# Mutating a minibinder against a DUF2190 family protein

The starting design was an 85-residue helical minibinder, placed against the loops and strands of a DUF2190 family protein. All structures and outcomes described here were computed, and none was measured in a laboratory.

Target (possibly one domain of the protein): MANTIFIAPAGKKIDVTELPAADTILPGTVGVLNNGNVALAGASAAGIKYIVGENVLGEIDQPYSAGETVQCHRPQSGEYYMVRLAASQTIARNAPLATAANGLVTAAGSNPVVAFADEAVTTGAGQTALIRVYIK

Starting design: QEYQSIDKQTEEELKKMTSDELADTIFLAFLIGREDYGIVAFNLLSEKDKERVRKDLKEALNDERNRKVAIRALKELFGEDYENQ

Folding the sequences together gives this model.
Amino acid sequence: MANTIFIAPAGKKIDVTELPAADTILPGTVGVLNNGNVALAGASAAGIKYIVGENVLGEIDQPYSAGETVQCHRPQSGEYYMVRLAASQTIARNAPLATAANGLVTAAGSNPVVAFADEAVTTGAGQTALIRVYIK
Amino acid sequence: QEYQSIDKQTEEELKKMTSDELADTIFLAFLIGREDYGIVAFNLLSEKDKERVRKDLKEALNDERNRKVAIRALKELFGEDYENQ
């Protein structure tokens, strides 16, 4: 079970930038730039998106508080990440994903694609889940 | 667009959310230890949607990654204790 946000390729030099959090931000969510801060992406976000990395304390379920320095991945083709899938989803492997509210991901439909599922995951009405994704 | 907040929306803002958005909010709130906020979001659900959440949290007891959050949520929202299973 992965306990990090960046998964693969192992040992790759990754492109990380540091930005202050606009509000409470959970690792494994999708971020956007907002007035010099990283904020959670809203649904169907277009444009430049970050994947929020684990808190400096090393826990993937530990949120950043407003004003804290956030490890923001600029995802690149061929990379694999853990991201958080919204409730009430049925996702097949290779499905395109777009942003949902609170920086979660959801099935893309016709919306801008942020990543592709690297595993099949089902979420019910009462849970979100980490899902491994890849960047194409 | 207003930036998103996973634990600082007012009750009026939460009332504007769909059932699926509230479900996300509830789970994330329990995940990060903001149970007070999760309870407010939960209480906005219809009784039908509360029961859907309960059933799904019970299924989540079988998910190694989500089990701890599911235990806490079932206890705090429904008074059901699965900690010793």
């Amino acid at each position: 079970m992965a306990n990090t946000i960046f998964i693969a390729p192992a040992g790759k030099k990754i492109d990380v930038t540091e930005l202050p959090a606009a509000d409470t931000i959970l690792p494994g969510t999708v971020g956007v730039l907002n007035n010099g801060n990283v904020a959670l992406a809203g649904a169907s976000a277009a444009g430049i998106k970050y994947i929020v990395g684990e808190n400096v304390l090393g826990e993937i379920d530990q949120p950043y508080s407003a004003g804290e320095t956030v490890q923001c991945h600029r995802p690149q083709s061929g990379e694999y990440y853990m991201v958080r899938l919204a409730a009430s989803q049925t996702i097949a492997r290779n499905a395109p994903l777009a942003t949902a509210a609170n920086g979660l991901v959801t099935a893309a439909g016709s919306n801008p694609v942020v990543a592709f599922a690297d595993e099949a995951v089902t979420t019910g009405a009462g849970q979100t889940a980490l899902i491994r994704v890849y960047i194409k | 667009q207003e930036y998103q907040s996973i634990d600082k929306q007012t009750e009026e803002e939460l009332k504007k959310m769909t059932s699926d958005e509230l479900a996300d909010t509830i789970f994330l709130a329990f995940l990060i230890g903001r149970e007070d906020y999760g309870i407010v979001a939960f209480n906005l659900l219809s009784e039908k949607d509360k029961e859907r959440v309960r059933k799904d949290l019970k299924e989540a007891l079988n998910d190694e990654r989500n089990r701890k959050v599911a235990i806490r949520a079932l206890k705090e929202l429904f008074g059901e204790d699965y900690e010793n299973q």

The binder's N-terminal loop lay along target Asp23, Thr24, Leu40 and Asn102. Helix 2 presented Phe27, Leu28, Leu31 and Ile32 to a surface that included target Leu26, Pro63, Leu104 and Thr128. Helix 4 and the start of helix 5 met the target loop running from Gly124 to Thr128. All mutations were made in the binder.

1. The first mutant was Lys8Glu + Asp56Glu. Lys8 had formed a salt bridge with target Asp23 and a hydrogen bond with Thr24, while Asp56 lay against target Gly124 to Gly126. The mutant ranked far lower than the start and could not be placed reliably. Glu8 may have repelled target Asp23, and the longer Glu56 may have fitted the loop poorly.

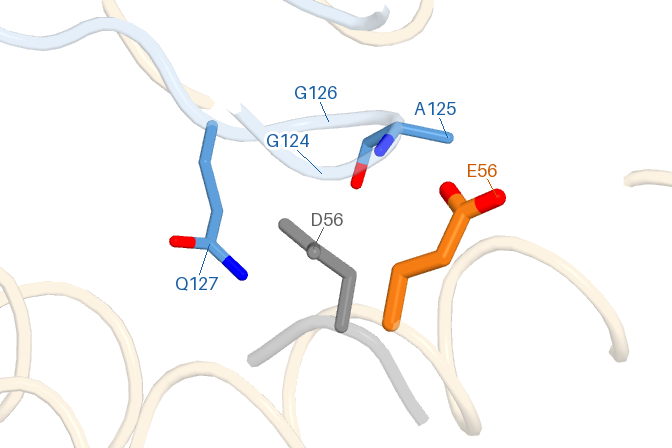
Asp56Glu beside target Gly124 to Gln127, with the old side chain gray, the new one orange and target residues blue. Each close-up shows one of several predicted models, with close polar atoms joined by dashes; the text follows the consensus of the predictions, so the two can differ.

2. Ile6Ala + Phe27Leu altered two hydrophobic residues. Ile6 had rested on target Thr24, Leu26 and Asn102, and Phe27 on target Gln127 and Thr128. Predicted affinity decreased sharply from that of the start, and no clear binding mode emerged. Both replacements were smaller and probably buried less surface, although their effects could not be separated.

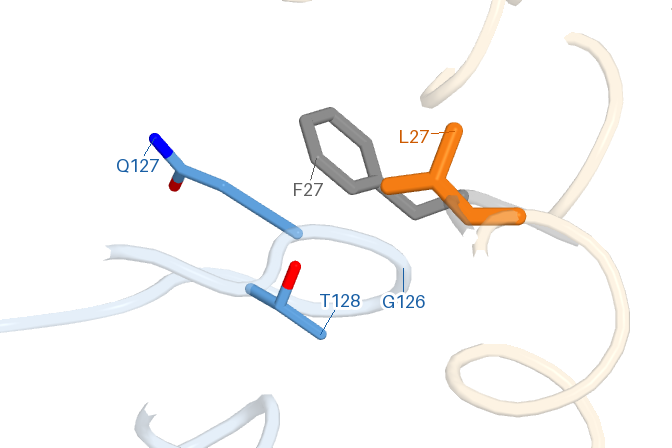
Phe27Leu beside target Gly126, Gln127 and Thr128.

3. Gln4Ile + Lys8Arg + Leu28Met came next. Gln4 had touched target Leu40 and Gly42 and hydrogen-bonded to the Asn102 backbone, Lys8 had paired with target Asp23, and Leu28 had covered target Leu104. The mutant came out far behind the start in the prediction, its position uncertain. Isoleucine cannot make a side-chain hydrogen bond, but the altered shapes at positions 8 and 28 could also have mattered.

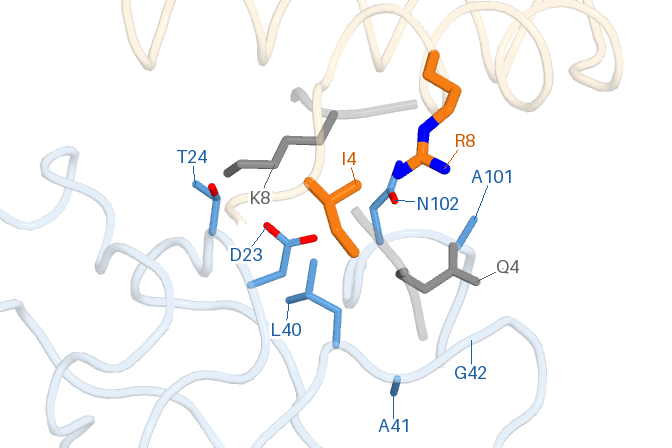
Gln4Ile and Lys8Arg, superimposed on the starting pose, near target Asp23, Thr24, Leu40, Gly42 and Asn102.

4. Gln4Ser + Ala23Gly + Leu31Gln changed the same glutamine and two residues of helix 2. Binder Ala23 had only grazed target Ala87 and Ala125, whereas Leu31 sat against target Leu26 and Asp61. This was a much poorer predicted binder than the start, with no dependable placement. A polar amide beside target Leu26 was one plausible cause, but this mutant alone could not identify the responsible mutation.

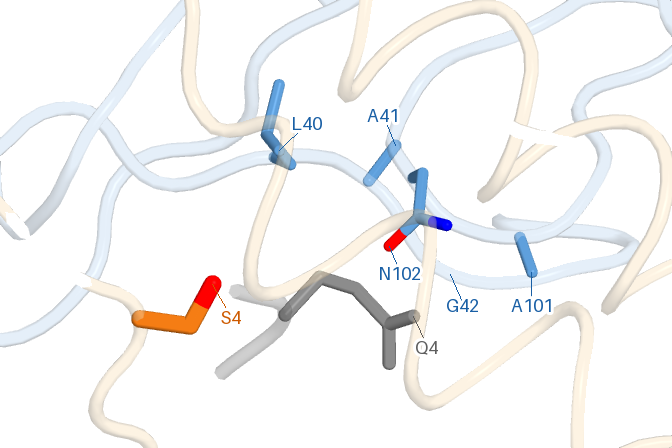
Gln4Ser, superimposed on the starting pose, near target Leu40 to Gly42, Ala101 and Asn102.

5. Phe27Leu + Arg65Glu replaced the ring lying on target Gln127 and Thr128 and the arginine lying along target Met1 and Leu130. The pair ranked far worse than the start and gave no convincing complex. A second setback involving Leu27 suggested that the flat ring mattered, though the shorter, oppositely charged Glu65 may have contributed.

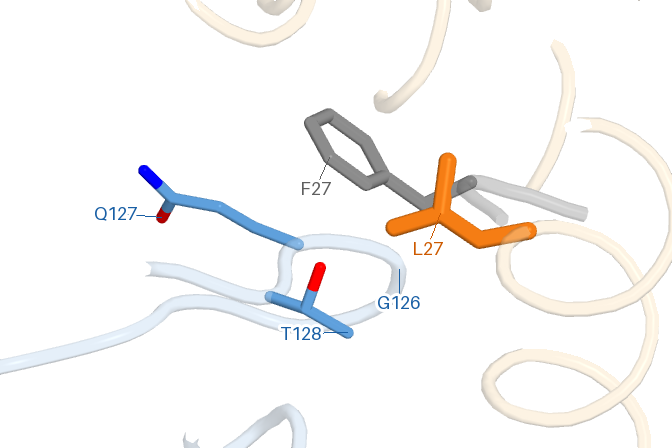
Phe27Leu with target residues Gly126 to Thr128.

6. Glu13Gln was a single mutation in helix 1, at a residue with no consistent target contact. It ranked far lower than the start, and the binder's location became uncertain. The contacts did not explain this result. Such sensitivity to a small change away from the interface was a reason to treat the other explanations cautiously.

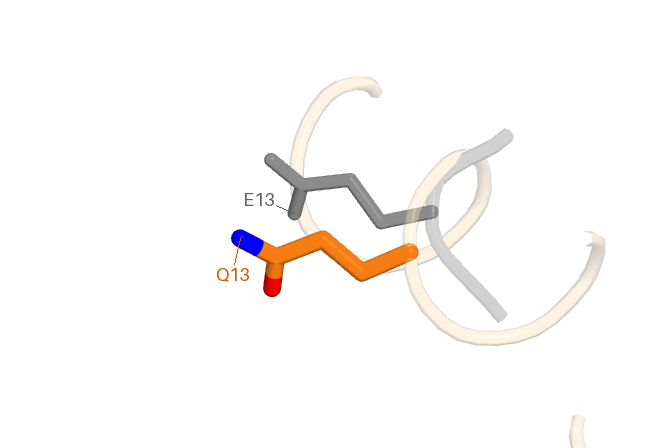
Glu13Gln, superimposed on the starting pose, with no target residue near enough to draw.

7. In Ser5Met + Arg65Lys, the original serine had hydrogen-bonded to target Asp23, and the arginine had touched target Met1 and Leu130. Predicted affinity decreased greatly relative to the start, leaving no well-defined pose. Methionine lacks a hydroxyl to offer the carboxylate, and lysine, despite keeping the charge, may not have reproduced arginine's packing.

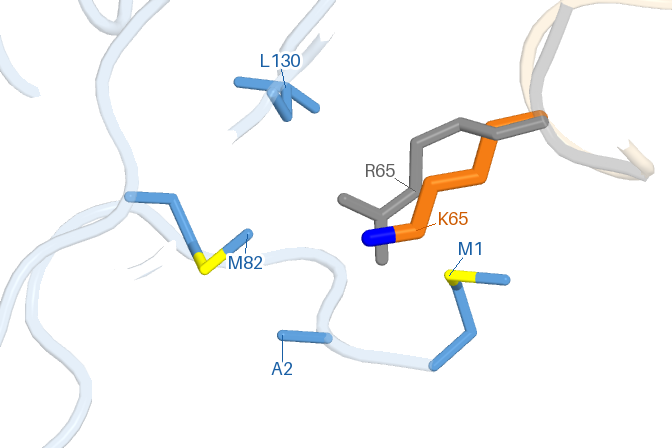
Arg65Lys, superimposed on the starting pose, near target Met1, Ala2, Met82 and Leu130.

8. Tyr3Ala + Phe27Tyr changed two aromatic residues, the first just brushing target Asp23 and the second resting on target Gln127 and Thr128. The mutant ranked far worse than the start and lacked a reliable pose. The added hydroxyl at position 27 may have been hard to accommodate, or Tyr3 may have mattered more than its light contact implied.

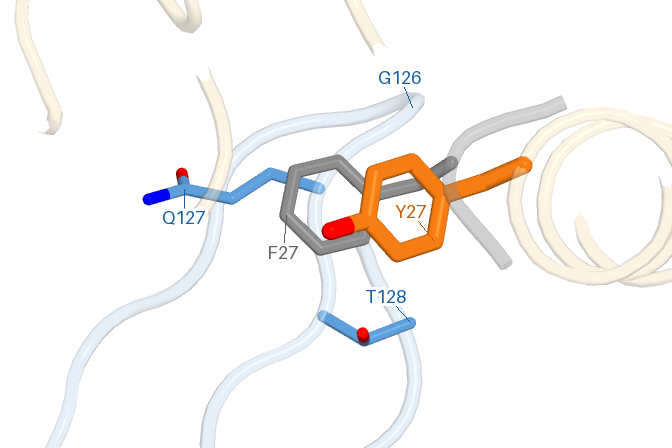
Phe27Tyr beside target Gly126, Gln127 and Thr128.

9. Gln9Tyr + Asp56Ser + Asn66Gln followed. Gln9 had no regular partner, Asp56 had hydrogen-bonded to the backbone of target Gly126, and Asn66 to target Gln127 and the Thr128 backbone. The mutant ranked higher than the start and became the best design so far, carrying all three mutations forward. Tyr9 hydrogen-bonded to target Asn102, and Ser56 to target Gln127 and the backbones of Ala125 and Gly126. Gln66 lay against target Gln127 and kept the bond to Thr128. Elsewhere, binder Ile6 exchanged target Thr24 for Leu40, and Thr24 lost binder Asp7 but gained binder Ile32. A short hydroxyl side chain plausibly suited the loop's exposed backbone, but no mutation could be credited alone.

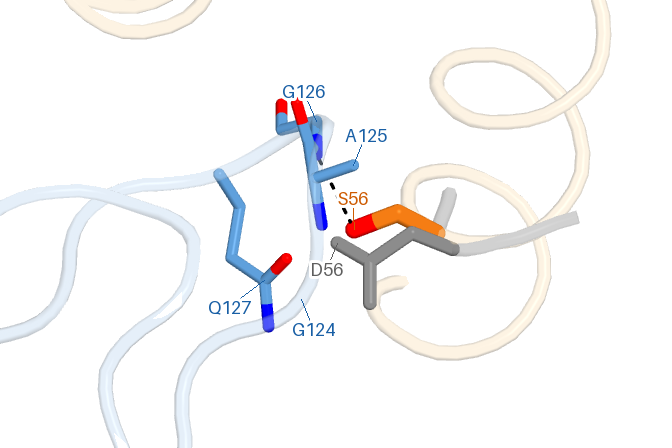
Asp56Ser beside target Gly124 to Gln127.

10. Ile32Ser + Val53Trp + Gln66Tyr involved three helices. Ile32 had contacted target Thr24, Leu26 and Pro63, Val53 target Gly126, and Gln66 target Gln127 and Thr128. The mutant came out far behind the best design so far in the prediction. Ser32 still reached target Leu26 and Pro63, Trp53 touched only target Gly126, and Tyr66 kept the backbone bond while leaning on target Thr128 and Ala129. Among other shifts, binder Ser5 lost its bond to target Asp23. Serine probably covered the nonpolar patch poorly, and the two large rings evidently did not compensate.

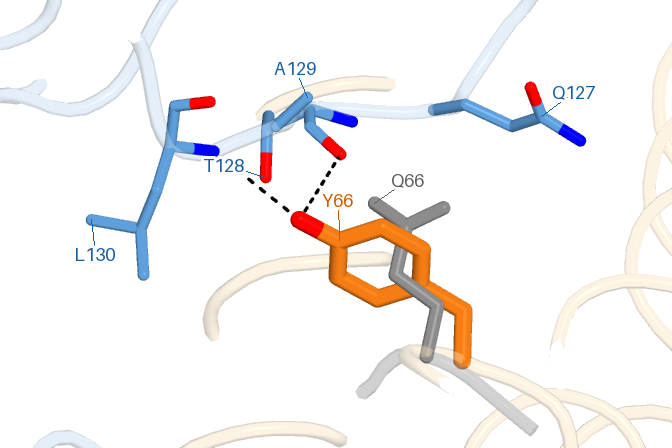
Gln66Tyr beside target Gln127 to Leu130.

11. Ser56Glu + Gln66Asn replaced two residues that hydrogen-bonded to the target loop between Ala125 and Thr128. It was a much poorer predicted binder than the best design so far and had no trustworthy placement. Because the start had tolerated Asn66, suspicion fell on Glu56, also present in mutant 1. Its long, charged side chain may not have fitted so near the target backbone.

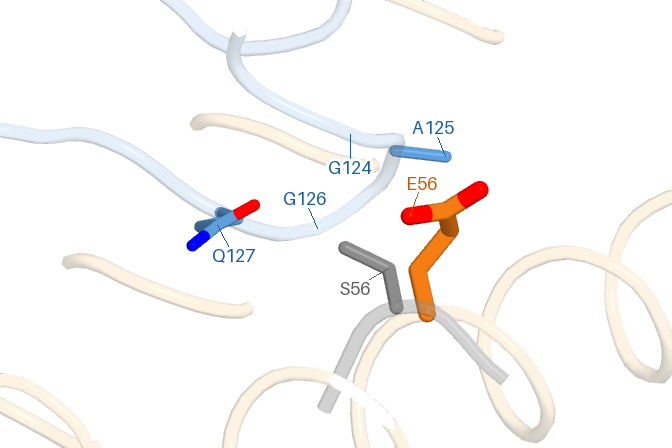
Ser56Glu beside target Gly124 to Gln127.

12. Asp7Glu + Lys8Gln + Asp24Ile altered three charged residues. Asp7 had sat near the like-charged target Asp23, with which Lys8 formed its salt bridge. Binder Asp24 had touched target Ala86 and Leu104 and hydrogen-bonded to the Ala87 backbone. The mutant ranked far lower than the best design so far and docked differently. Glu7 met target Arg93, Gln8 had no lasting partner, and Ile24 lay on target Ala8, Pro9 and Tyr80. Removing two polar anchors may have undermined the original arrangement.

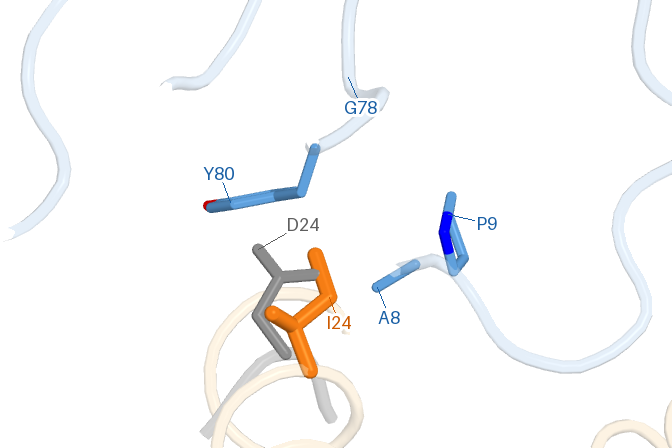
Asp24Ile near target Ala8, Pro9, Gly78 and Tyr80, with the earlier binder superimposed on the mutant's pose.

13. Tyr3Arg + Asp7Phe changed the N-terminal loop, where Tyr3 now rested on target Asp23 and Ala39, and Asp7 lay near that same aspartate. Against the best design so far, predicted affinity decreased steeply, and the pose was unresolved. Any relief of charge repulsion was perhaps outweighed by losing the tyrosine's packing or by placing phenylalanine in polar surroundings.

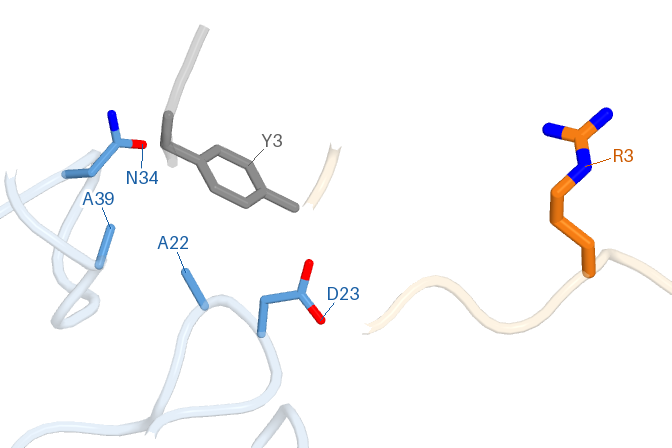
Tyr3Arg, superimposed on the earlier pose, near target Ala22, Asp23, Asn34 and Ala39.

14. Ser5Asn + Ile32Ser replaced a hydrogen-bond partner of target Asp23 and the side chain covering target Thr24, Leu26 and Pro63. The mutant ranked far worse than the best design so far, without settling into a credible complex. It shared Ser32 with mutant 10, which strengthened the case for a hydrophobic residue there, although Asn5 might also have fitted poorly.

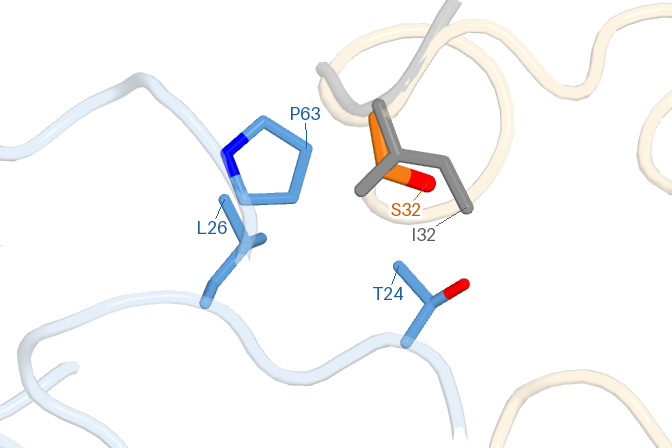
Ile32Ser beside target Thr24, Leu26 and Pro63.

15. Gln1Ser + Gln4Ser shortened two side chains. Gln1 had scarcely reached target Asn34 and Asn35, while Gln4 lay across target Leu40 to Gly42. The mutant ranked far higher than the best design so far, and both mutations were kept. Ser1 only skimmed target Gly42 and Ala43. Ser4 made a main-chain hydrogen bond with target Leu40, bonded to the backbones of Ala41 and Asn102, and touched Ala101. Binder Glu2 paired its backbone with that of target Gly42, and Tyr3 gained packing with target Val32 and a hydrogen bond to Asn34. The bonds from binder Tyr9 to target Asn102 and binder Asp20 to target Ser88 were lost, as was Ile32's contact with target Thr24. The small Ser4 probably let the two backbones approach, though it was not tested alone.

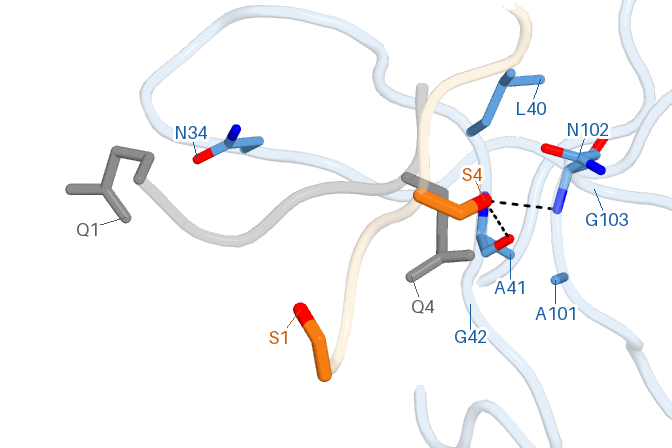
Gln4Ser and Gln1Ser near target Asn34, Leu40 to Gly42 and Ala101 to Gly103.

16. Ala23Gly removed a methyl group from helix 2, at a residue in marginal contact with target Ala87 and Ala125. It came out ahead of the best design so far in the prediction and was retained. Gly23 made only faint contact with target Ala87, Gly126 and Gln127. Binder Asp20 and Ile32 regained target Ser88 and Thr24, respectively, and binder Val53 reached target Ala125. Hydrogen bonds from binder Asp7 and Lys8 to target Thr24, and from Ser56 to target Gly126, disappeared. Glycine usually destabilizes helices, but here it may have let this one settle more closely. With Gln4Ser and Ala23Gly both accepted, Leu31Gln became the likeliest liability in mutant 4, although the backgrounds differed.

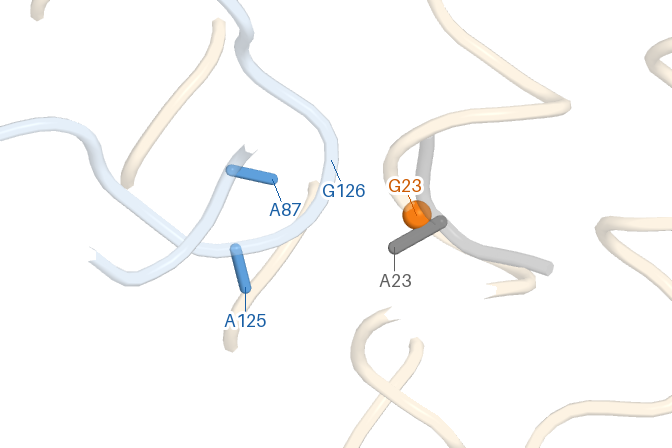
Ala23Gly near target Ala87, Ala125 and Gly126.

The best design overall was mutant 16, which carried Gln1Ser + Gln4Ser + Gln9Tyr + Ala23Gly + Asp56Ser + Asn66Gln. It ranked far higher than the start, and its interface was predicted with confidence.

Final design: SEYSSIDKYTEEELKKMTSDELGDTIFLAFLIGREDYGIVAFNLLSEKDKERVRKSLKEALNDERQRKVAIRALKELFGEDYENQ

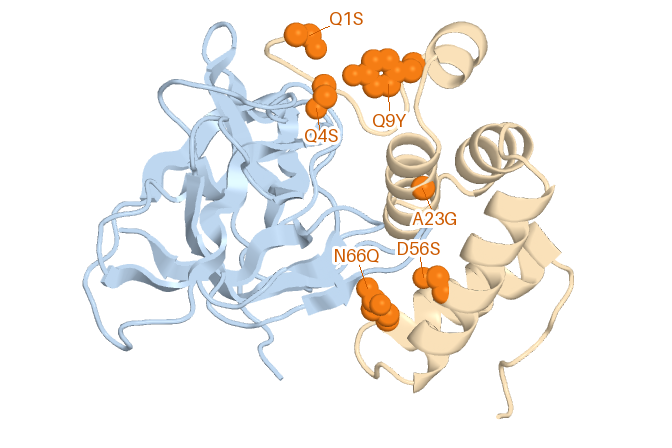
The final complex, with the target pale blue, the binder pale orange and side chains that differ from the start as orange spheres.

Against this target, the predictions favored hydrophobic packing flanked by small residues and backbone hydrogen bonds. Binder Ile6, Phe27, Leu28, Leu31 and Ile32 supplied the packing, around target Leu26, Leu104 and Thr128. Small side chains were favored at binder positions 4, 23 and 56: serine beside target Leu40, glycine near target Ala87, and serine against the target's Gly124 to Gln127 loop. Only the glycine's benefit was shown in isolation. Binder Ser5 and Lys8 complemented target Asp23, binder Asp24, Arg65 and Gln66 bonded to target backbone, and binder Tyr3 laid its ring on target Val32 and Ala39. The predictions disfavored mutants with leucine or tyrosine at 27, polar residues at 31 or 32, glutamate at 56, or replacements at 3, 5, 8, 24 or 65, although each of these cautions came from combined mutations.